Our target is cytidine deaminase from Bacillota.

Here is its sequence: MDALLETAKVYRLRAYAPYSGFKVGAAVLTASGRLYGGCNVENASHPAGRCAEQTAVQKAVSEGETELLAVAALADGTGVCLPCGVCRQVLGEFNPDMWVVMANLSGAVEVVRLSELMPRPFRMRQDANRPGEG

And here is our starting binder: DREFEILFDILKRVFKNKLSEEFIKRMVSYFMDFFEKNNGKVSYEEARKELKKFLKDNGMDKLISKKDIDRIVRILKTFLNKQ

Predicted starting complex, target first:
Amino acid sequence: MDALLETAKVYRLRAYAPYSGFKVGAAVLTASGRLYGGCNVENASHPAGRCAEQTAVQKAVSEGETELLAVAALADGTGVCLPCGVCRQVLGEFNPDMWVVMANLSGAVEVVRLSELMPRPFRMRQDANRPGEG
Amino acid sequence: DREFEILFDILKRVFKNKLSEEFIKRMVSYFMDFFEKNNGKVSYEEARKELKKFLKDNGMDKLISKKDIDRIVRILKTFLNKQ
Repeated sequence: MDALLETAKVYRLRAYAPYSGFKVGAAVLTASGRLYGGCNVENASHPAGRCAEQTAVQKAVSEGETELLAVAALADGTGVCLPCGVCRQVLGEFNPDMWVVMANLSGAVEVVRLSELMPRPFRMRQDANRPGEG
Repeated sequence: DREFEILFDILKRVFKNKLSEEFIKRMVSYFMDFFEKNNGKVSYEEARKELKKFLKDNGMDKLISKKDIDRIVRILKTFLNKQ
């Protein structure tokens, strides 16, 4: 999965994040085996902003590809980069059971199904290595 | 193995109407070993040649299109190549 993460890492560098400073990169794998990268694009009107995953999905769809197999998201941080609820909804439109690879710049990687994230809230106690372990 | 699980699931989804689950499992196992023996550094053409050979050795070379060969190669390299 290095190619998926490397694409996300490269696209993270292109993020437009003047308001938060938080840069996210993403990559989407489609059924053709192609990768589409994206980055977050902030807006002064917060609802007009787009997450990295949505940007990547929109690029893939614009190229005629709607069958999404996996997505990676990568940002700087102490834990892995979880897709927000809006991004989960965007991804789920195309494949509610795709593979989600969540990473940081320090080498932490967590891999789950999108379906595992849809019922899960954003909680910082979710362990990048062993999510859901009590 | 996590990479096996991901590759098997992805290839099963893409090729469920063309390839049996047993064949997909054999293909994933074969290529995980092939990439590992090459330290995860396999070129596109090396992977493509090896896939064509694998398909021919298993009697599948006439059932899998050139387009599908390229799809499989891209998917394999995405998860098995190391930078």

Every structure and every effect on binding I describe comes from a prediction model, with no laboratory measurement behind it.

We begin with phenylalanine in place of the binder's Val14 and tyrosine in place of Leu80. Once these swaps are introduced, predicted binding becomes far weaker than for the reference, our best design so far, which remains the starting binder. Phe14 rests against the target's Ala31 and Leu69, as valine did, while Tyr80 finds no lasting partner. The binder's Ile10 also loses the target's Trp99, so perhaps the added bulk disturbs the fit nearby.

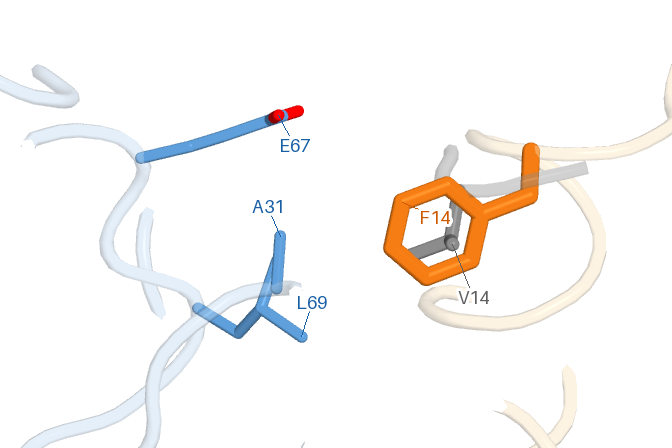
Phenylalanine (orange, new) in place of Val14 (gray, old), with target residues Ala31, Glu67 and Leu69 in blue. Throughout, dashed lines are the polar contacts of just the one model drawn; the text counts only contacts that most of the models share.

Trial two puts leucine in place of Val14 and tyrosine in place of Lys67. Carrying both, the binder is predicted to attach more firmly, and it becomes our reference. Leu14, on the first helix, keeps the target's Ala31 and Leu69, while Tyr67, on the fourth, just grazes the target's Ser32. Leucine may fill that hydrophobic patch better, though either swap could be responsible.

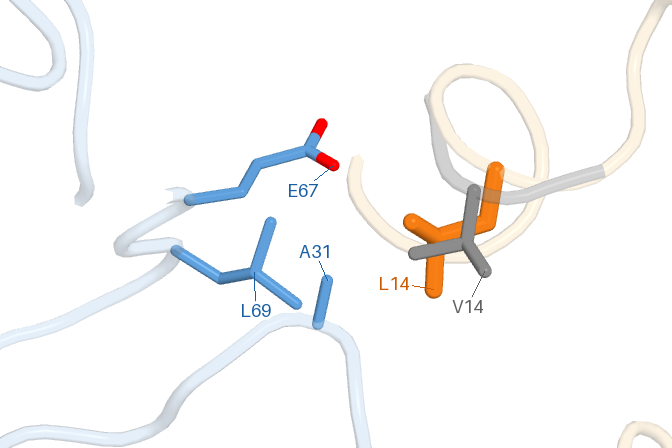
Leucine in place of Val14, with target Ala31, Glu67 and Leu69.

Now take glutamine in place of Arg2, aspartate for Glu5, lysine for Arg13 and tyrosine for Arg71. Next to the reference, this variant is predicted to bind worse. Arg2 and Arg71 had hydrogen bonds to the target backbone at Val111 and Ala31, and their replacements keep only packing. The shorter Asp5 hardly reaches target Trp99, and position 13 moves its salt bridge from target Glu67 to Asp97.

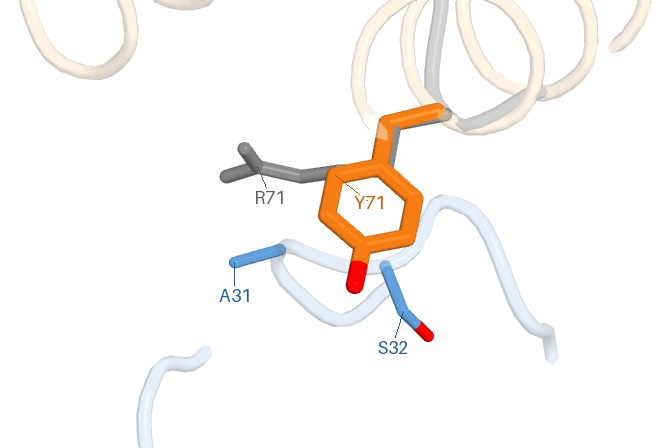
Tyrosine in place of Arg71, with target Ala31 and Ser32.

Trial four has leucine in place of Ile6, asparagine for Asp9, valine for Thr78 and alanine for Leu80. With these in the sequence, predicted affinity is far lower. Leu6 and Val78 actually gain contacts. But neutral Asn9 loses aspartate's salt bridge to target Arg113 and its hydrogen bond to Trp99, which makes it a plausible suspect.

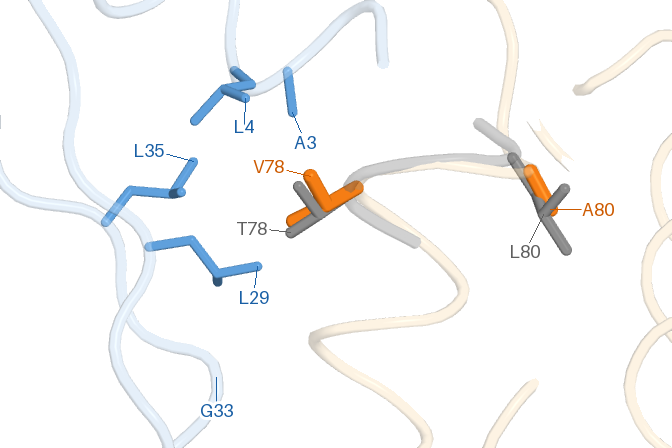
Valine in place of Thr78 and alanine in place of Leu80, with target Leu4, Leu29 and Leu35.

Once we introduce lysine in place of Glu3 and phenylalanine in place of Arg74, modelled binding becomes much weaker. Position 3 only skims target Met1 either way. Arg74, though, hydrogen-bonded to the backbone of target Ser32 and lay against Gly33 and Arg34. A phenyl ring cannot donate that bond, and it keeps only Gly33.

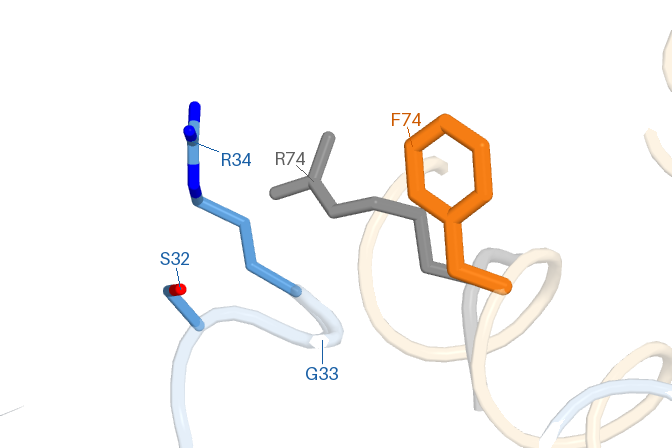
Phenylalanine in place of Arg74, with target Ser32, Gly33 and Arg34.

Trial six brings arginine in place of Glu5, methionine for Ile10, glutamine for Arg71 and lysine for Phe79. Carrying these, the binder is expected to attach far less firmly. It also sits differently: Met10 meets the target's Ser20 and Phe22, and Lys79 bonds to the target's Asp76 and Thr78. Phe79 had covered target Met1 and Leu29, so putting a charge on that greasy surface may help dislodge the binder.

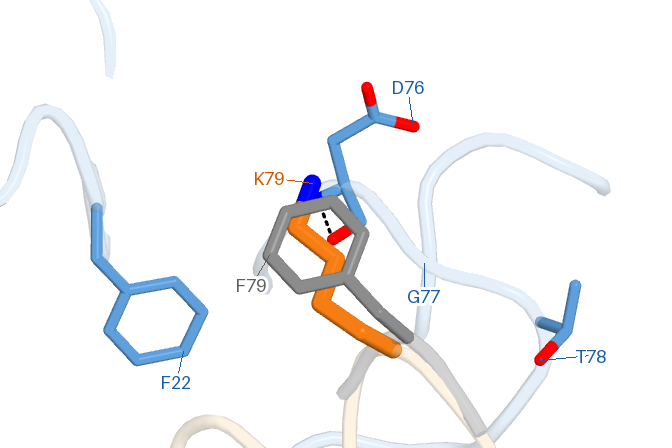
Lysine in place of Phe79, with the old binder laid onto the new pose beside target Phe22, Asp76 and Thr78.

Next comes tyrosine in place of Arg2, with histidine for Glu5, arginine for Ile10 and aspartate for Phe79. Beside the reference, this variant binds far worse in the prediction. The model cannot place it reliably, so we have no new contacts to read. Ile10 had nestled against target Leu69 and Trp99, and burying charges at positions 10 and 79 would probably be costly.

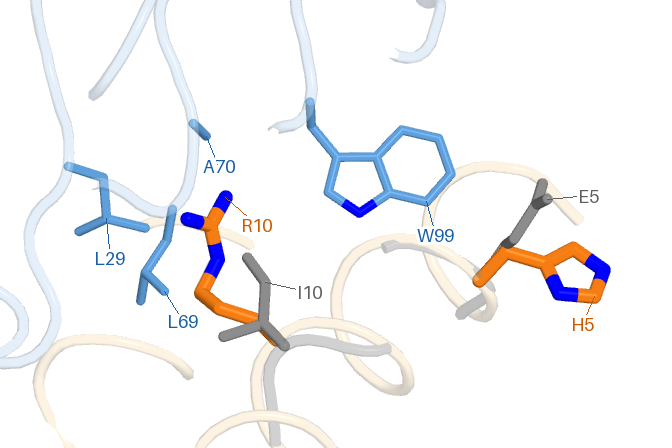
Arginine in place of Ile10 and histidine in place of Glu5, laid onto the earlier pose beside target Leu69 and Trp99.

Trial eight uses valine in place of Glu3, arginine for Leu14, tyrosine for Lys82 and phenylalanine for Gln83. Once they are in, computed affinity falls sharply. Arg14 gives up leucine's hydrophobic packing for a salt bridge to target Glu67, while the binder's Arg13 loses that same partner. Phe83 picks up target Ala3, but the backbone hydrogen bond to Asp2 is gone.

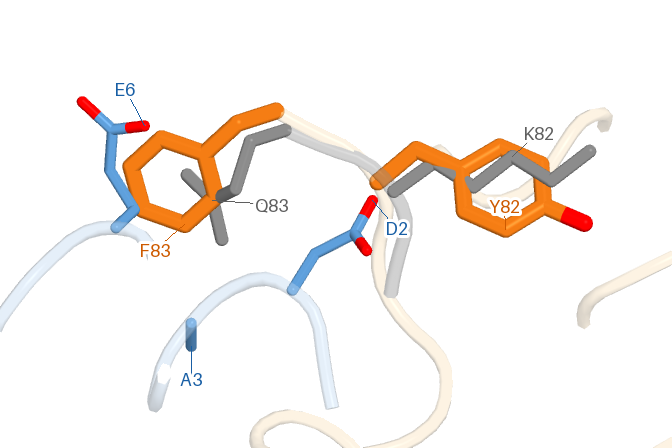
Phenylalanine in place of Gln83 and tyrosine in place of Lys82, with target Asp2, Ala3 and Glu6.

What about aspartate in place of Glu3 and glycine in place of Leu14? With these introduced, we get a weaker predicted binder. Asp3 gains a hydrogen bond to the backbone of target Met1, but glycine has no side chain to offer the target's Ala31 and Leu69. It also tends to loosen helices, which may add to the cost.

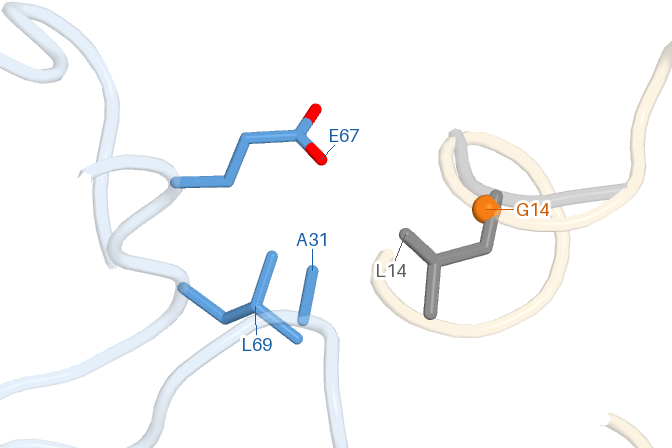
Glycine in place of Leu14, with target Ala31, Glu67 and Leu69.

Trial ten puts leucine in place of Arg2, with glutamine for Glu5, alanine for Asp9 and arginine for Leu14. So equipped, the binder is predicted to hold on far less firmly. No trustworthy arrangement emerges, so we can only reason from the old contacts. Alanine cannot reproduce aspartate's polar bonds to target Trp99 and Arg113, and arginine again brings charge to a hydrophobic position.

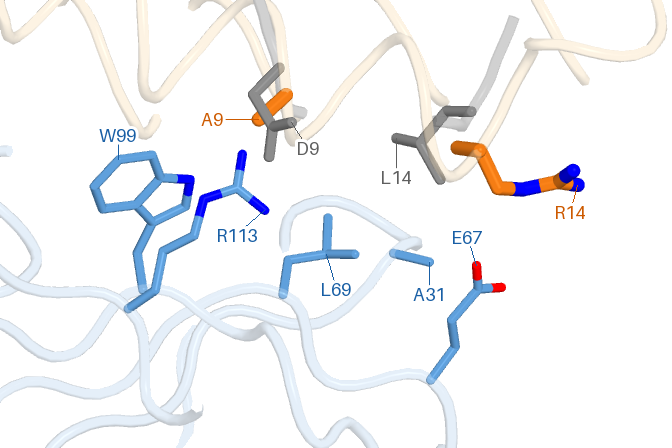
Arginine in place of Leu14 and alanine in place of Asp9, with target Ala31, Leu69, Trp99 and Arg113.

Now consider methionine in place of Glu5 and proline in place of Leu80. Compared with the reference, predicted binding is far worse. Met5 still leans on target Trp99, and position 80 hardly meets the target before or after. Yet the binder's Gln83 lets go of target Asp2 and Glu6. Proline lacks the backbone hydrogen a helix needs, so it may distort this end of the binder.

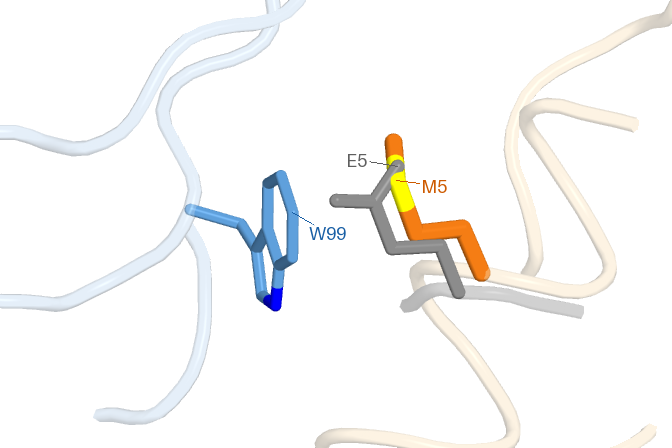
Methionine in place of Glu5, with target Trp99.

Trial twelve combines isoleucine in place of Arg2, leucine for Phe31, glycine for Asn39 and valine for Thr78. Once these are in the sequence, predicted affinity is higher, and all four pass into our new reference. Ile2 lies against target Val111 without arginine's hydrogen bond. Val78 settles onto target Leu35, which the more polar threonine only brushed. The binder's Leu31 and Gly39 make no lasting target contact, so any contribution is presumably indirect. We cannot single out one swap.

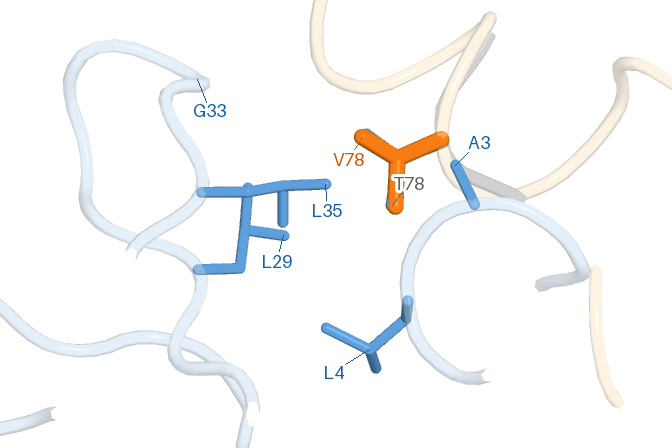
Valine in place of Thr78, with target Leu29, Gly33 and Leu35.

Then we have leucine in place of Ile6 and histidine in place of Tyr67. With this pair introduced, the design becomes a weaker binder in the model. Leu6 still meets target Trp99, and His67 loses only a glancing touch on target Ser32. The contacts don't really explain this one.

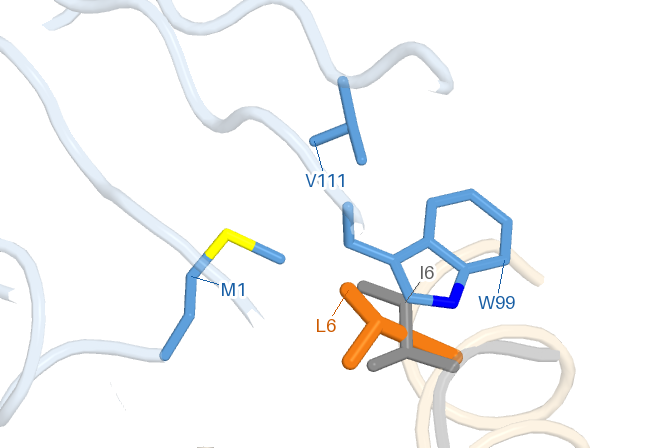
Leucine in place of Ile6, with target Met1, Trp99 and Val111.

Trial fourteen has arginine in place of Glu5, phenylalanine for Leu14, valine for Arg71 and leucine for Lys82. Carrying them, the binder is expected to attach less firmly. Phe14 loses target Leu69 and scarcely reaches Ala31, while the neighbouring Arg13 loses its salt bridge to target Glu67. Val71 stays against target Ser32, but its side chain cannot hydrogen-bond to the Ala31 backbone as arginine did.

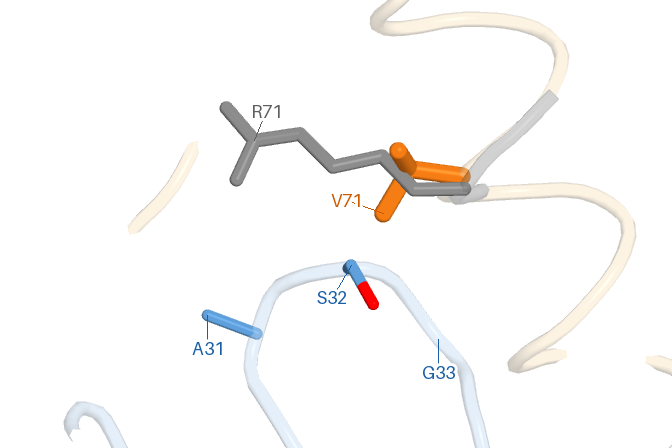
Valine in place of Arg71, with target Ala31, Ser32 and Gly33.

Take tryptophan in place of Ile6 and glutamate in place of Arg74. Next to the reference, this variant is computed to bind far worse. Trp6 spreads across more of the target, but the binder's Ile2 loses target Val111 and Phe79 loses its packing against Met1, suggesting crowding. You might expect Glu74 to pair with the target's positive Arg34. It forms no such bridge, and the hydrogen bond to Ser32 disappears.

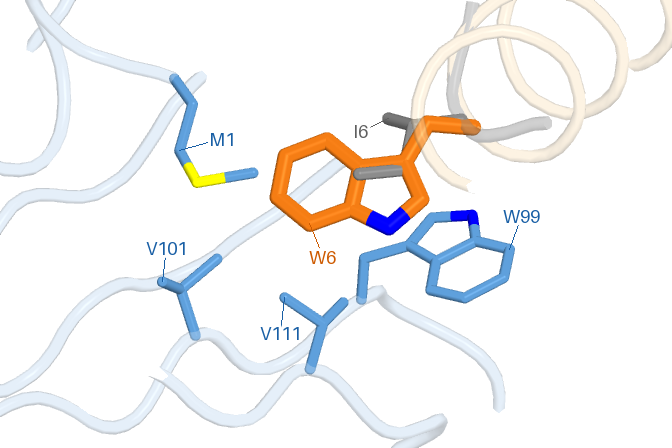
Tryptophan in place of Ile6, with target Met1, Trp99, Val101 and Val111.

Trial sixteen puts valine in place of Arg13 and methionine in place of Arg74. With both present, expected affinity is lower. Val13 cannot make the salt bridge to target Glu67. Met74 preserves the packing against target Gly33 and Arg34 but drops the Ser32 hydrogen bond, so one or both of these polar links probably matter.

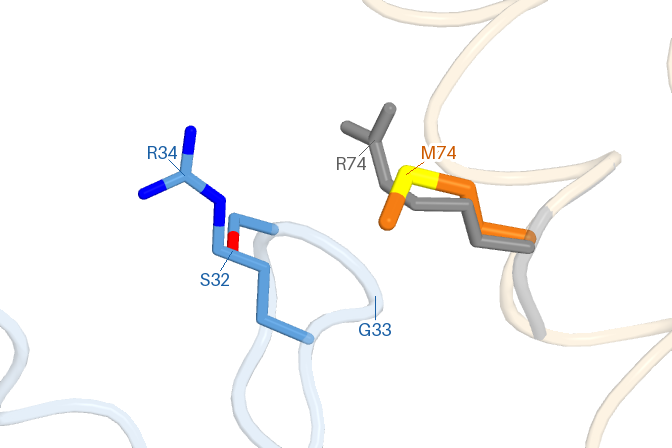
Methionine in place of Arg74, with target Ser32, Gly33 and Arg34.

Once we introduce serine in place of Ile6 and valine in place of Leu14, predicted binding becomes much weaker. Ser6 still touches target Trp99, though a small polar side chain offers that ring little hydrophobic surface. Val14 now only skims the target's Ala31 and Leu69. Thinner packing along the first helix is a likely explanation.

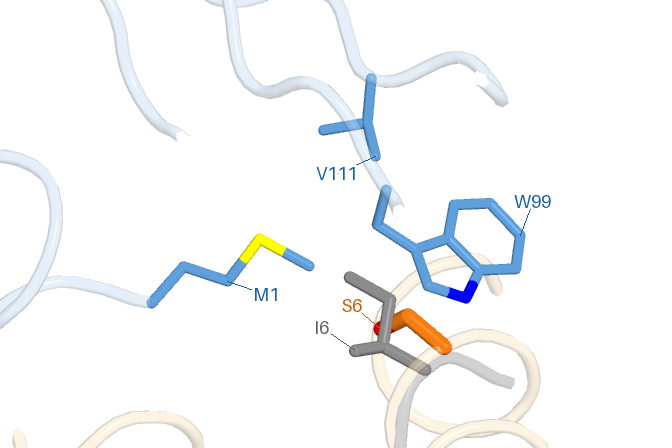
Serine in place of Ile6, with target Met1, Trp99 and Val111.

Trial eighteen brings glutamate in place of Asp9, alanine for Leu14, arginine for Tyr67 and tyrosine for Arg71. Carrying these, the binder is predicted to attach far less firmly. Glu9 keeps the salt bridge to target Arg113 but loses the hydrogen bond to Trp99, and neither Ala14 nor Arg67 holds a contact. Tyr71 retains a hydrogen bond to target Ala31 this time, so suspicion falls more on positions 9 and 14.

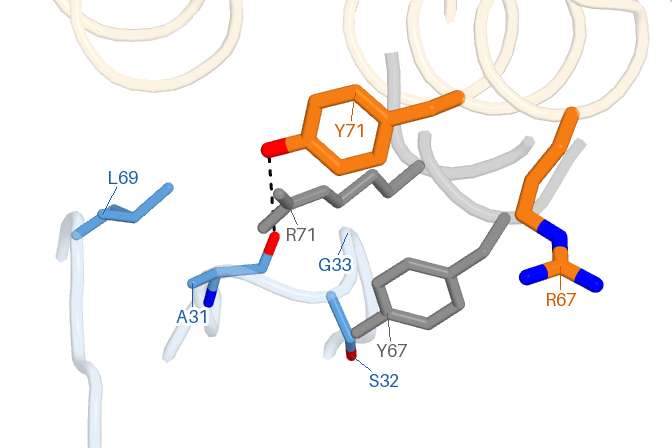
Tyrosine in place of Arg71 and arginine in place of Tyr67, with target Ala31, Ser32, Gly33 and Leu69.

That leaves the design from trial twelve as our best overall. It carries Ile2, Leu14, Leu31, Gly39, Tyr67 and Val78, has a confidently modelled interface, and is predicted to bind far better than the starting binder.

Here is its sequence: DIEFEILFDILKRLFKNKLSEEFIKRMVSYLMDFFEKNGGKVSYEEARKELKKFLKDNGMDKLISKYDIDRIVRILKVFLNKQ

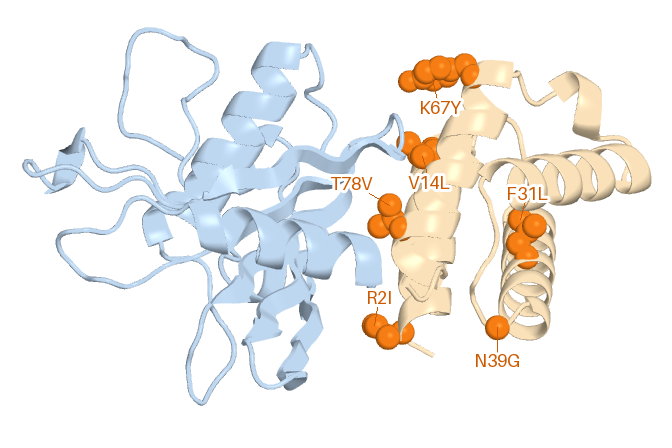
The whole final complex, with the target pale blue, the binder pale orange and the side chains changed from the start as orange spheres.

So what does this target want? Bearing in mind that every swap came with others, the predictions favor two helices with closely fitted hydrophobic side chains, supported by polar bonds. On the binder's first helix, they favor isoleucine at 6 and 10 against target Trp99, and leucine at 14 against target Ala31 and Leu69. Isoleucine also serves at 2, against target Val111. Around these, they favor aspartate at 9, bonding to the target's Trp99 and Arg113, and arginine at 13, paired with its Glu67.

On the fourth helix, they favor arginines at 71 and 74, which reach the target backbone at Ala31 and Ser32 despite the nearby positive Arg34. Valine at 78 covers target Leu35, and phenylalanine at 79 covers target Met1 and Leu29.

The predictions argue against charges at binder positions 10, 14 and 79, against much larger or smaller side chains at 6 and 14, and against proline at 80. And they give us reason to distrust a new contact when it comes at the price of an established one.